Side-chain swaps in a minibinder for a DUF3240 protein

The binder covers a surface of a DUF3240 domain-containing protein from Alphaproteobacteria where helices and their adjoining loops present hydrophobic side chains among acidic ones.

Target sequence: MTLCLLTITTPSAVEDVIVDWFLEQEDIGDFNSMPAFGHGSHEGKMSVAERVTGRSRKTMFQLHLSLPTVERILAKLKKDFAGTEIHYMMSPLMRAGDLTAYEA

Starting binder, 73 residues: MSLEEEFSGLDDPELRKKIIRFIFKRWRKVRNSPDPDEEEVERLHKLLVLFANDEPTEETFEEVMELIREHAQ

Predicted starting complex, target first:
Amino acid sequence: MTLCLLTITTPSAVEDVIVDWFLEQEDIGDFNSMPAFGHGSHEGKMSVAERVTGRSRKTMFQLHLSLPTVERILAKLKKDFAGTEIHYMMSPLMRAGDLTAYEA
Amino acid sequence: MSLEEEFSGLDDPELRKKIIRFIFKRWRKVRNSPDPDEEEVERLHKLLVLFANDEPTEETFEEVMELIREHAQ
Repeated sequence: MTLCLLTITTPSAVEDVIVDWFLEQEDIGDFNSMPAFGHGSHEGKMSVAERVTGRSRKTMFQLHLSLPTVERILAKLKKDFAGTEIHYMMSPLMRAGDLTAYEA
Repeated sequence: MSLEEEFSGLDDPELRKKIIRFIFKRWRKVRNSPDPDEEEVERLHKLLVLFANDEPTEETFEEVMELIREHAQ
């Protein structure tokens, strides 16, 4: 079983909608969100002020999920948010857990 | 009206988030109904994308406000 870190970056404007969407999925446990700035984004997805500075406000989400769950989530996200600028990164995790349960 | 002026007129990020959330919930409700009105589903999805990409016009903003008033929240 491959444990994956899924990182999803969205426009900040859809943050609350994405949170609600994640909470409705059966296979998603806890996840984190954090504010971010995107740099070098396409001008068509940025305000005039953002195009001048070259950065846009984003929200990053981190989830750790099995590989099959990541693939299902990405497919559903692609369907439900078609047209919204969402970037993903998927990487293997060696381990994840609560610190109190850590054993070397 | 410049893009900067239009952006400034829609400069309350919390209001924009609330509007997007309203559109999304309405879109899902209509889409998941037993006999969905496909024209309304498409209309709501296009509005969602416009607001998410910071591309609404005064006309599309007014269209959404009319939808909100019709729902009586």

All structures here are models, and every verdict on binding is a prediction from a modelled interface, not a measurement. Each variant is built on and compared with the reference, the best design so far, initially the starting binder. Residues belong to the binder unless assigned to the target.

What does His45Gln + Glu55Asn do? The modelled interface deteriorates. His45, in helix 3, rests against target Ala82, whereas glutamine only grazes target Lys79, Asp80 and Ala82. Loop residue Asn55 adds just glancing contact. The flat histidine ring may fit better than a flexible amide.

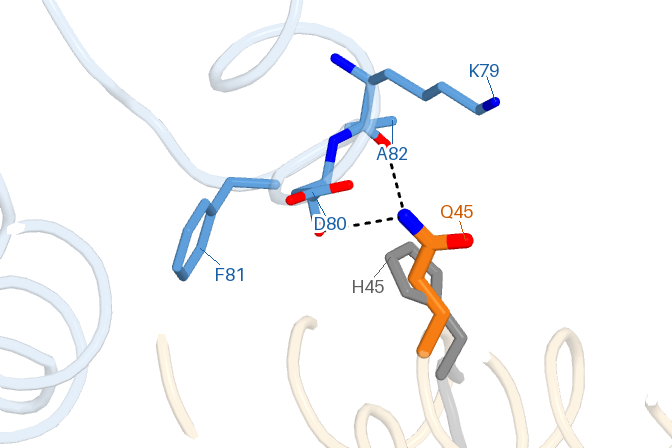
His45Gln near target Lys79, Asp80, Phe81 and Ala82, with the old side chain gray, the new one orange and target residues blue. Here and below, any dashes link polar atoms that lie close in one sampled model; the description keeps to bonds found in a majority of the models.

How does Arg21Glu + Asn53Gly fare? It is predicted to be strongly deleterious, and no reliable complex emerges. Arg21, in helix 2, lies against target Asp16 and Val17 and forms a salt bridge with target Asp20; glutamate would probably be repelled there. Glycine also removes the helix 3 side chain at the hydrogen bond to target Gly83's backbone.

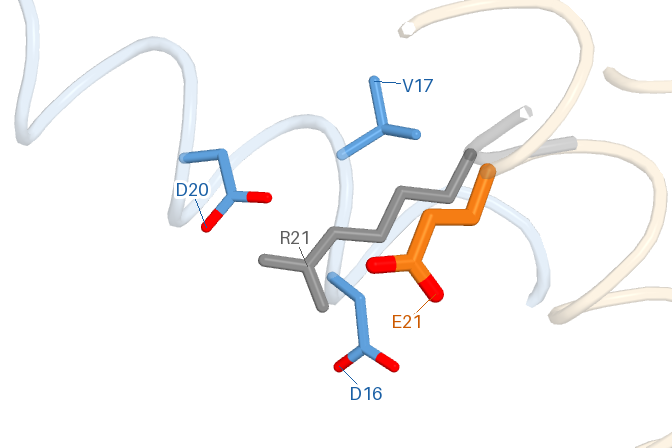
Arg21Glu beside target Asp16, Val17 and Asp20.

What follows from Lys17Trp + His45Val? The modelled interface deteriorates sharply, leaving the binder's placement uncertain. Lys17, in helix 2, touches target Ala13 and pairs with target Glu15, a salt bridge that tryptophan cannot make. Valine may also be too short to reach target Ala82.

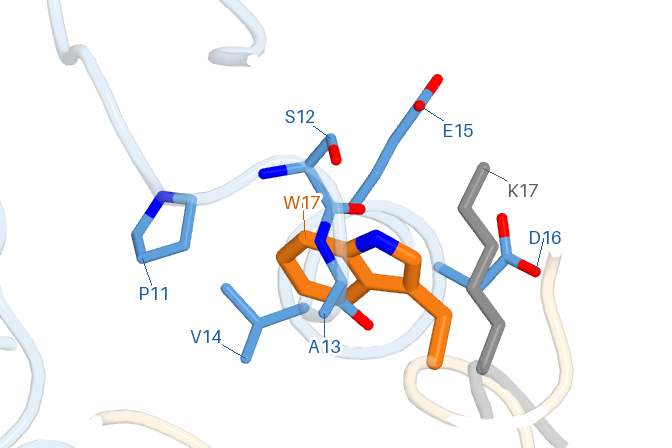
Lys17Trp, laid onto the earlier design's pose, near target Ala13, Glu15 and Asp16.

And Lys17Thr + Ile20Lys? A large deterioration is predicted, without a dependable binding mode. Both original helix 2 residues lean on target Ala13. Threonine gives up the charge facing target Glu15, while Lys20 puts a charge where hydrophobic packing was; either could be costly.

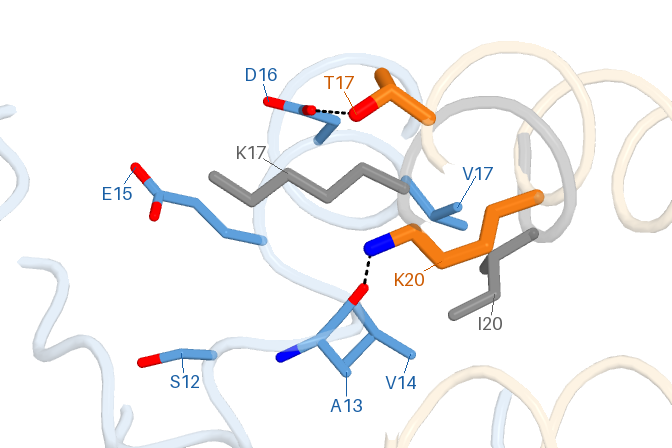
Lys17Thr and Ile20Lys near target Ala13, Val14, Glu15 and Val17.

What is the effect of Phe7Val + Asp54Glu? The pair is predicted to be neutral and is not kept. Position 7, in helix 1, has no lasting target contact either way. Loop position 54 stays acidic and brushes target Gly44 instead of Ser47. Elsewhere, Ile20 reaches target Val14 and His45 hydrogen-bonds to target Ala82's backbone, but Glu14 approaches the like-charged target Asp16.

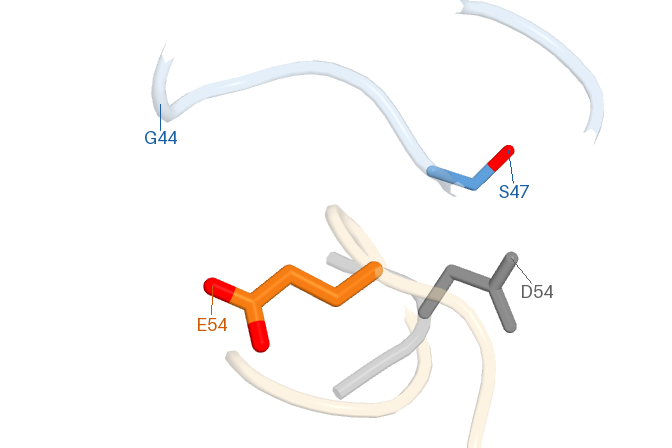
Asp54Glu near target Gly44 and Ser47.

Where does Phe7His + His45Trp lead? The modelled interface deteriorates badly, with no trustworthy arrangement of the chains. Tryptophan may be too bulky for histidine's place against target Ala82. Phe7 lies outside the interface, although a polar replacement could unsettle the binder's fold.

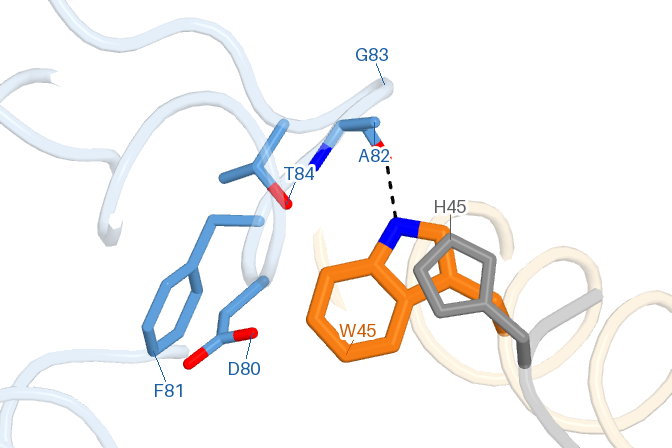
His45Trp beside target Asp80 through Thr84.

What about Arg28Met + His45Phe? This variant is predicted to be highly deleterious, and its docking is uncertain. Methionine cannot maintain the salt bridge from helix 2 to target Glu24. Phenylalanine keeps a ring at position 45 but lacks histidine's hydrogen-bonding nitrogens. The two effects cannot be separated.

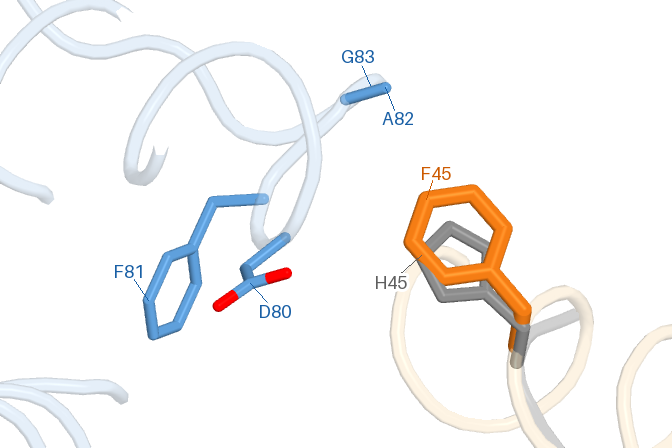
His45Phe beside target Asp80, Phe81, Ala82 and Gly83.

How does His45Glu + Glu55Lys compare? The modelled interface deteriorates, and the binder finds no convincing position. Glutamate replaces the ring on target Ala82 with a negative charge near target Asp80, a plausible source of repulsion. Glu55 has no stable contact to lose.

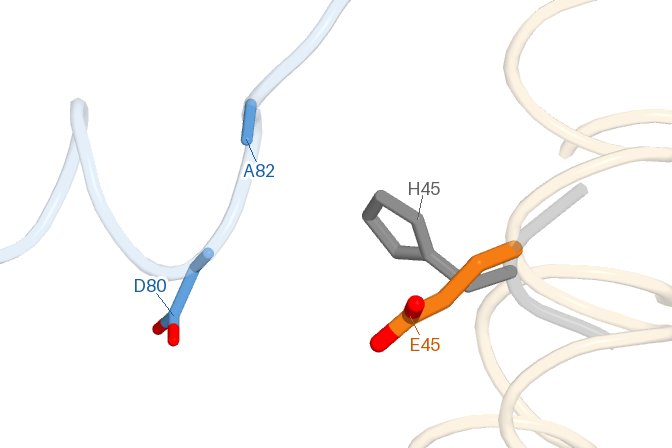
His45Glu near target Asp80 and Ala82.

What comes of Glu39Ala + Glu55Lys? The pair is predicted to be beneficial and becomes the reference. Position 39, in helix 3, stays clear of the target, and Lys55 merely skims target Gly44, so direct contacts explain little. A less negative binder may suit this acidic surface. The result also points to His45Glu as the previous variant's liability.

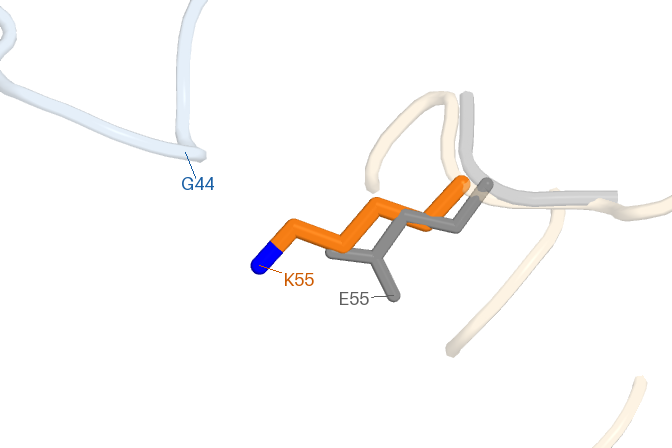
Glu55Lys near target Gly44.

What does Phe24Leu + Arg28Ala do? The modelled interface deteriorates severely, and no credible complex forms. Phe24, in helix 2, nestles against target Val17, Trp21 and Phe81, a hydrophobic patch that leucine may fill less well. Alanine simultaneously removes the salt bridge to target Glu24.

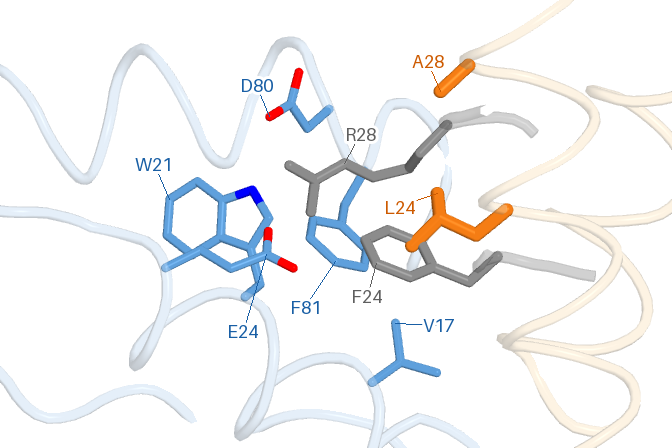
Phe24Leu and Arg28Ala near target Val17, Trp21, Glu24, Asp80 and Phe81.

How does Ile20Leu + Lys25Arg turn out? It is predicted to be deleterious. In helix 2, leucine still meets target Ala13, and Arg25 turns a faint contact with target Asp20 into a salt bridge. However, Arg21 loses its packing on target Val17, as does Phe24 on target Phe81. The new charge pair apparently cannot offset that loss.

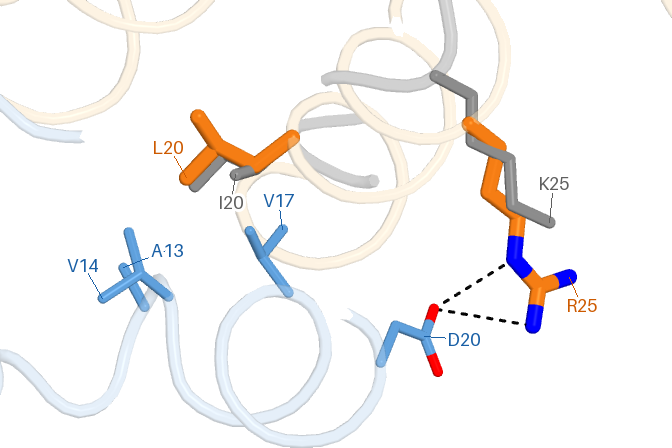
Ile20Leu and Lys25Arg near target Ala13, Val14, Val17 and Asp20.

What happens with Phe24Val + Arg31Val? The modelled interface deteriorates greatly. Val24 retains target Val17 but no longer reaches the aromatic Trp21 and Phe81. Further along helix 2, Val31 forfeits the salt bridge to target Asp80. Ile20 gains packing on target Val14 and Val17, and Arg21 pairs with target Asp16, evidently without compensating.

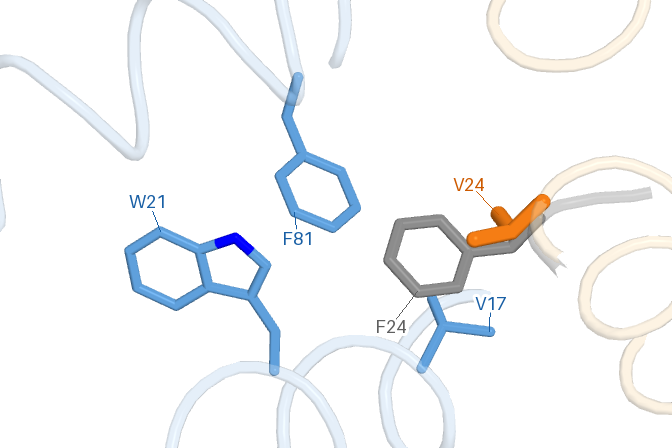
Phe24Val facing target Val17, Trp21 and Phe81.

And Lys17Arg + Arg28Lys? The prediction is neutral, so the reference stays. Arg17 keeps the contacts with target Ala13 and Glu15 and adds a salt bridge to target Asp16, while Lys28 still pairs with target Glu24. Positive charge seems to matter more here than which residue supplies it.

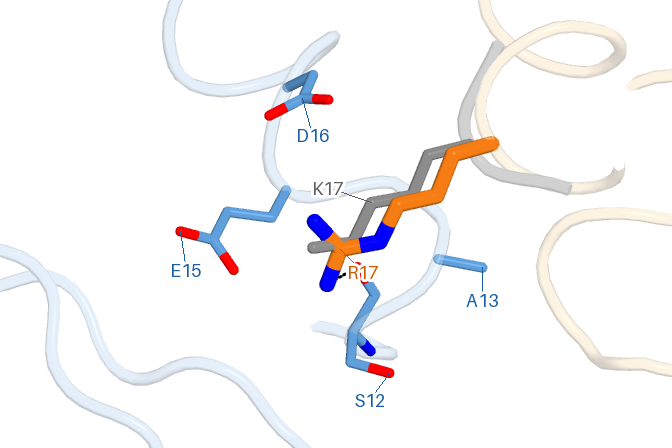
Lys17Arg near target Ser12, Ala13, Glu15 and Asp16.

How does Lys17Arg + His45Gln fare? The modelled interface deteriorates. Arg17 preserves lysine's contacts, and Ile20 and Arg28 gain some packing. In this reference, His45 both hydrogen-bonds to target Asp80's backbone and rests on target Ala82; glutamine bonds to the backbone of target Lys79 and Asp80 but loses the packing. Since Arg17 appeared in a neutral variant, Gln45 is the likelier cause.

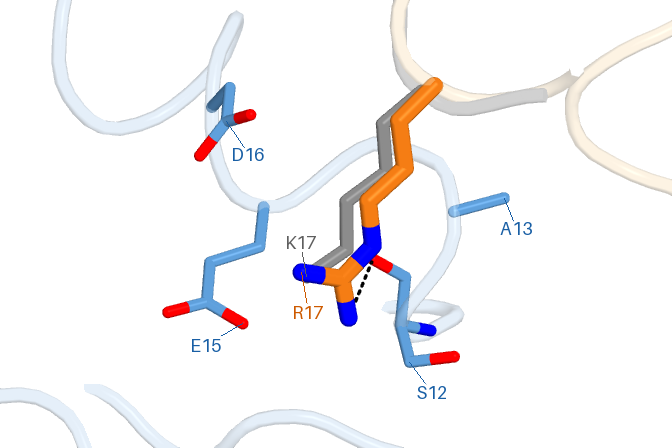
Lys17Arg beside target Ser12, Ala13, Glu15 and Asp16.

What is the outcome of Phe24Met + Asp54Gly? The modelled interface holds level, and neither swap is retained. Methionine keeps target Val17 and Phe81 but not Trp21, suggesting that a long, flexible hydrophobic chain can stand in for the ring. Gly54 loses only a fleeting contact with target Ser47. Meanwhile, Ile20 reaches target Val14 and Val17, and Asn53 reaches target Glu85.

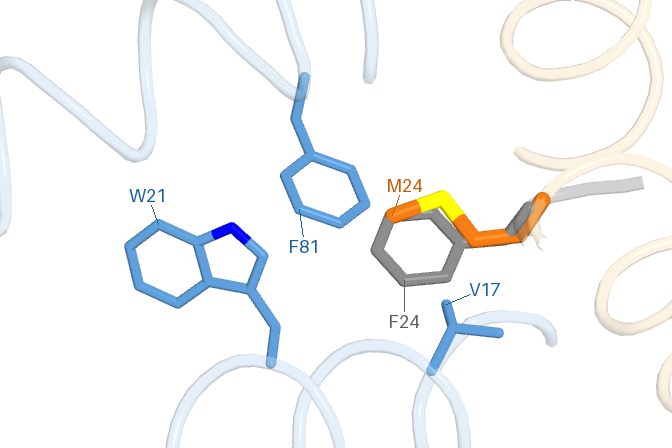
Phe24Met facing target Val17, Trp21 and Phe81.

Where does Lys17Arg + Asn53Arg lead? It is predicted to be strongly deleterious. Arg17 pairs with target Glu15 and Asp16, as it did in a neutral variant. Arg53, however, loses asparagine's hydrogen bond to target Gly83's backbone and only brushes that residue and target Lys45. This site probably needs a short polar side chain.

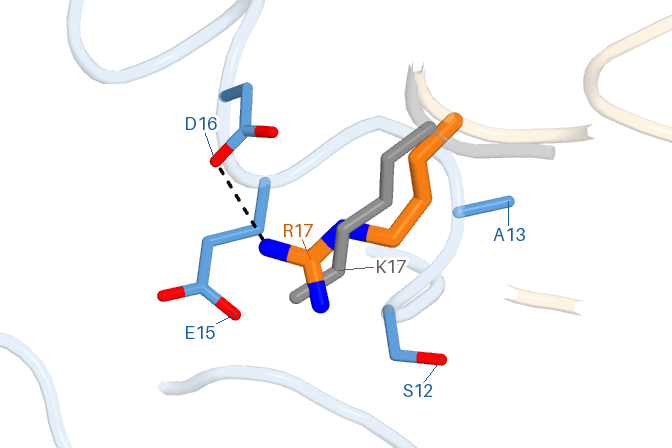
Lys17Arg with target Ser12, Ala13, Glu15 and Asp16.

What about Ala52Tyr + Lys55Ser? The modelled interface deteriorates markedly. Ala52, in helix 3, lightly touches the target, whereas tyrosine presses on target Val14 and Thr84. Val49 loses its contact with target Gly83, and His45's backbone partner shifts from target Asp80 to Ala82, so the ring may be displacing the helix. Ser55 also gives up the positive charge and the slight contact with target Gly44.

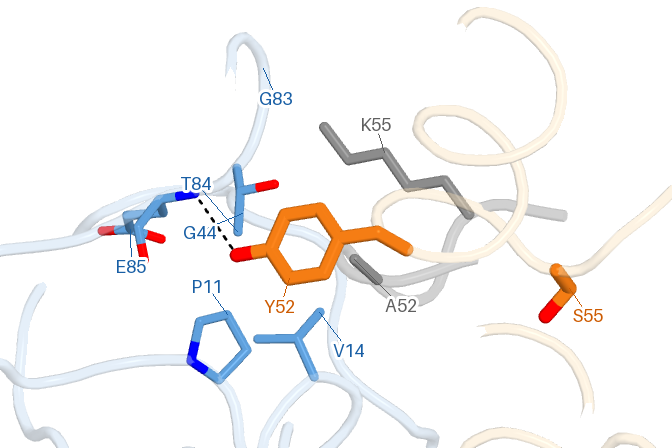
Ala52Tyr and Lys55Ser near target Pro11, Val14, Gly44, Gly83, Thr84 and Glu85.

What does Arg21Lys + Leu48Phe do? The modelled interface improves greatly, and both swaps are kept. Lys21 preserves the packing on target Val17 and the salt bridge to target Asp20. In helix 3, Leu48 makes no lasting contact, but phenylalanine reaches target Val14 and Phe81. Asn53 also settles against target Thr84 and Glu85, although His45 leaves target Ala82 and Glu14 nears target Asp16. Wider hydrophobic coverage by Phe48 is the likeliest explanation, though neither swap is tested alone.

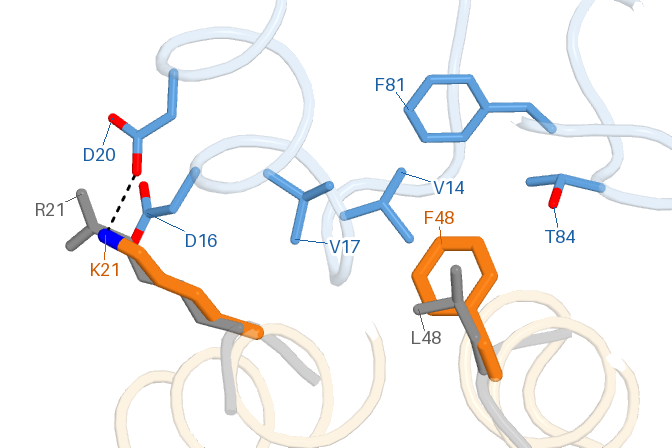
Arg21Lys and Leu48Phe near target Val14, Asp16, Val17, Asp20, Phe81 and Thr84.

The best design overall is Arg21Lys + Glu39Ala + Leu48Phe + Glu55Lys, with a confidently modelled interface predicted to be far better than the starting one.

Final binder: MSLEEEFSGLDDPELRKKIIKFIFKRWRKVRNSPDPDEAEVERLHKLFVLFANDKPTEETFEEVMELIREHAQ

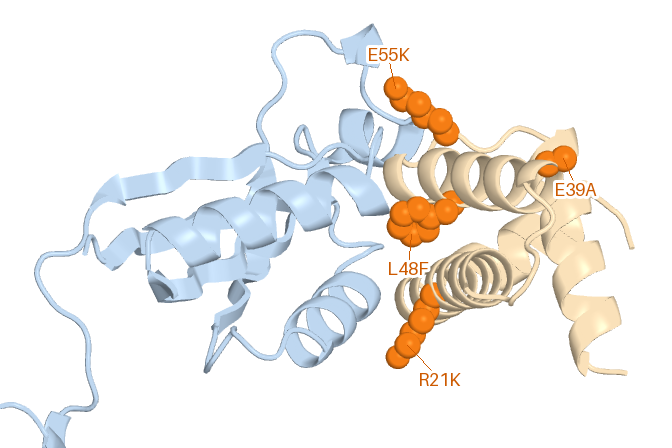
The final complex, with the target pale blue, the binder pale orange and side chains that differ from the start as orange spheres.

What does this target want from a binder? The predictions favor large hydrophobic side chains over target Val14, Val17, Trp21 and Phe81: phenylalanine at binder position 48, and phenylalanine or methionine at 24, with Ile20 resting on target Ala13. Around them, they favor positive charges at 17, 21, 28 and 31, facing target Glu15, Asp20, Glu24 and Asp80 respectively. Lys55 pairs with target Glu85 in the final model. Along the target backbone from Asp80 to Glu85, they favor His45 and Asn53 as hydrogen-bonding partners, with Val49 against target Gly83.

Because the swaps come in pairs, individual costs remain inferences. Still, the predictions argue against removing or reversing those positive charges, placing a short branched residue at 24 or a bulky one at 52, replacing His45 or Asn53, and trading hydrophobic packing for an extra salt bridge.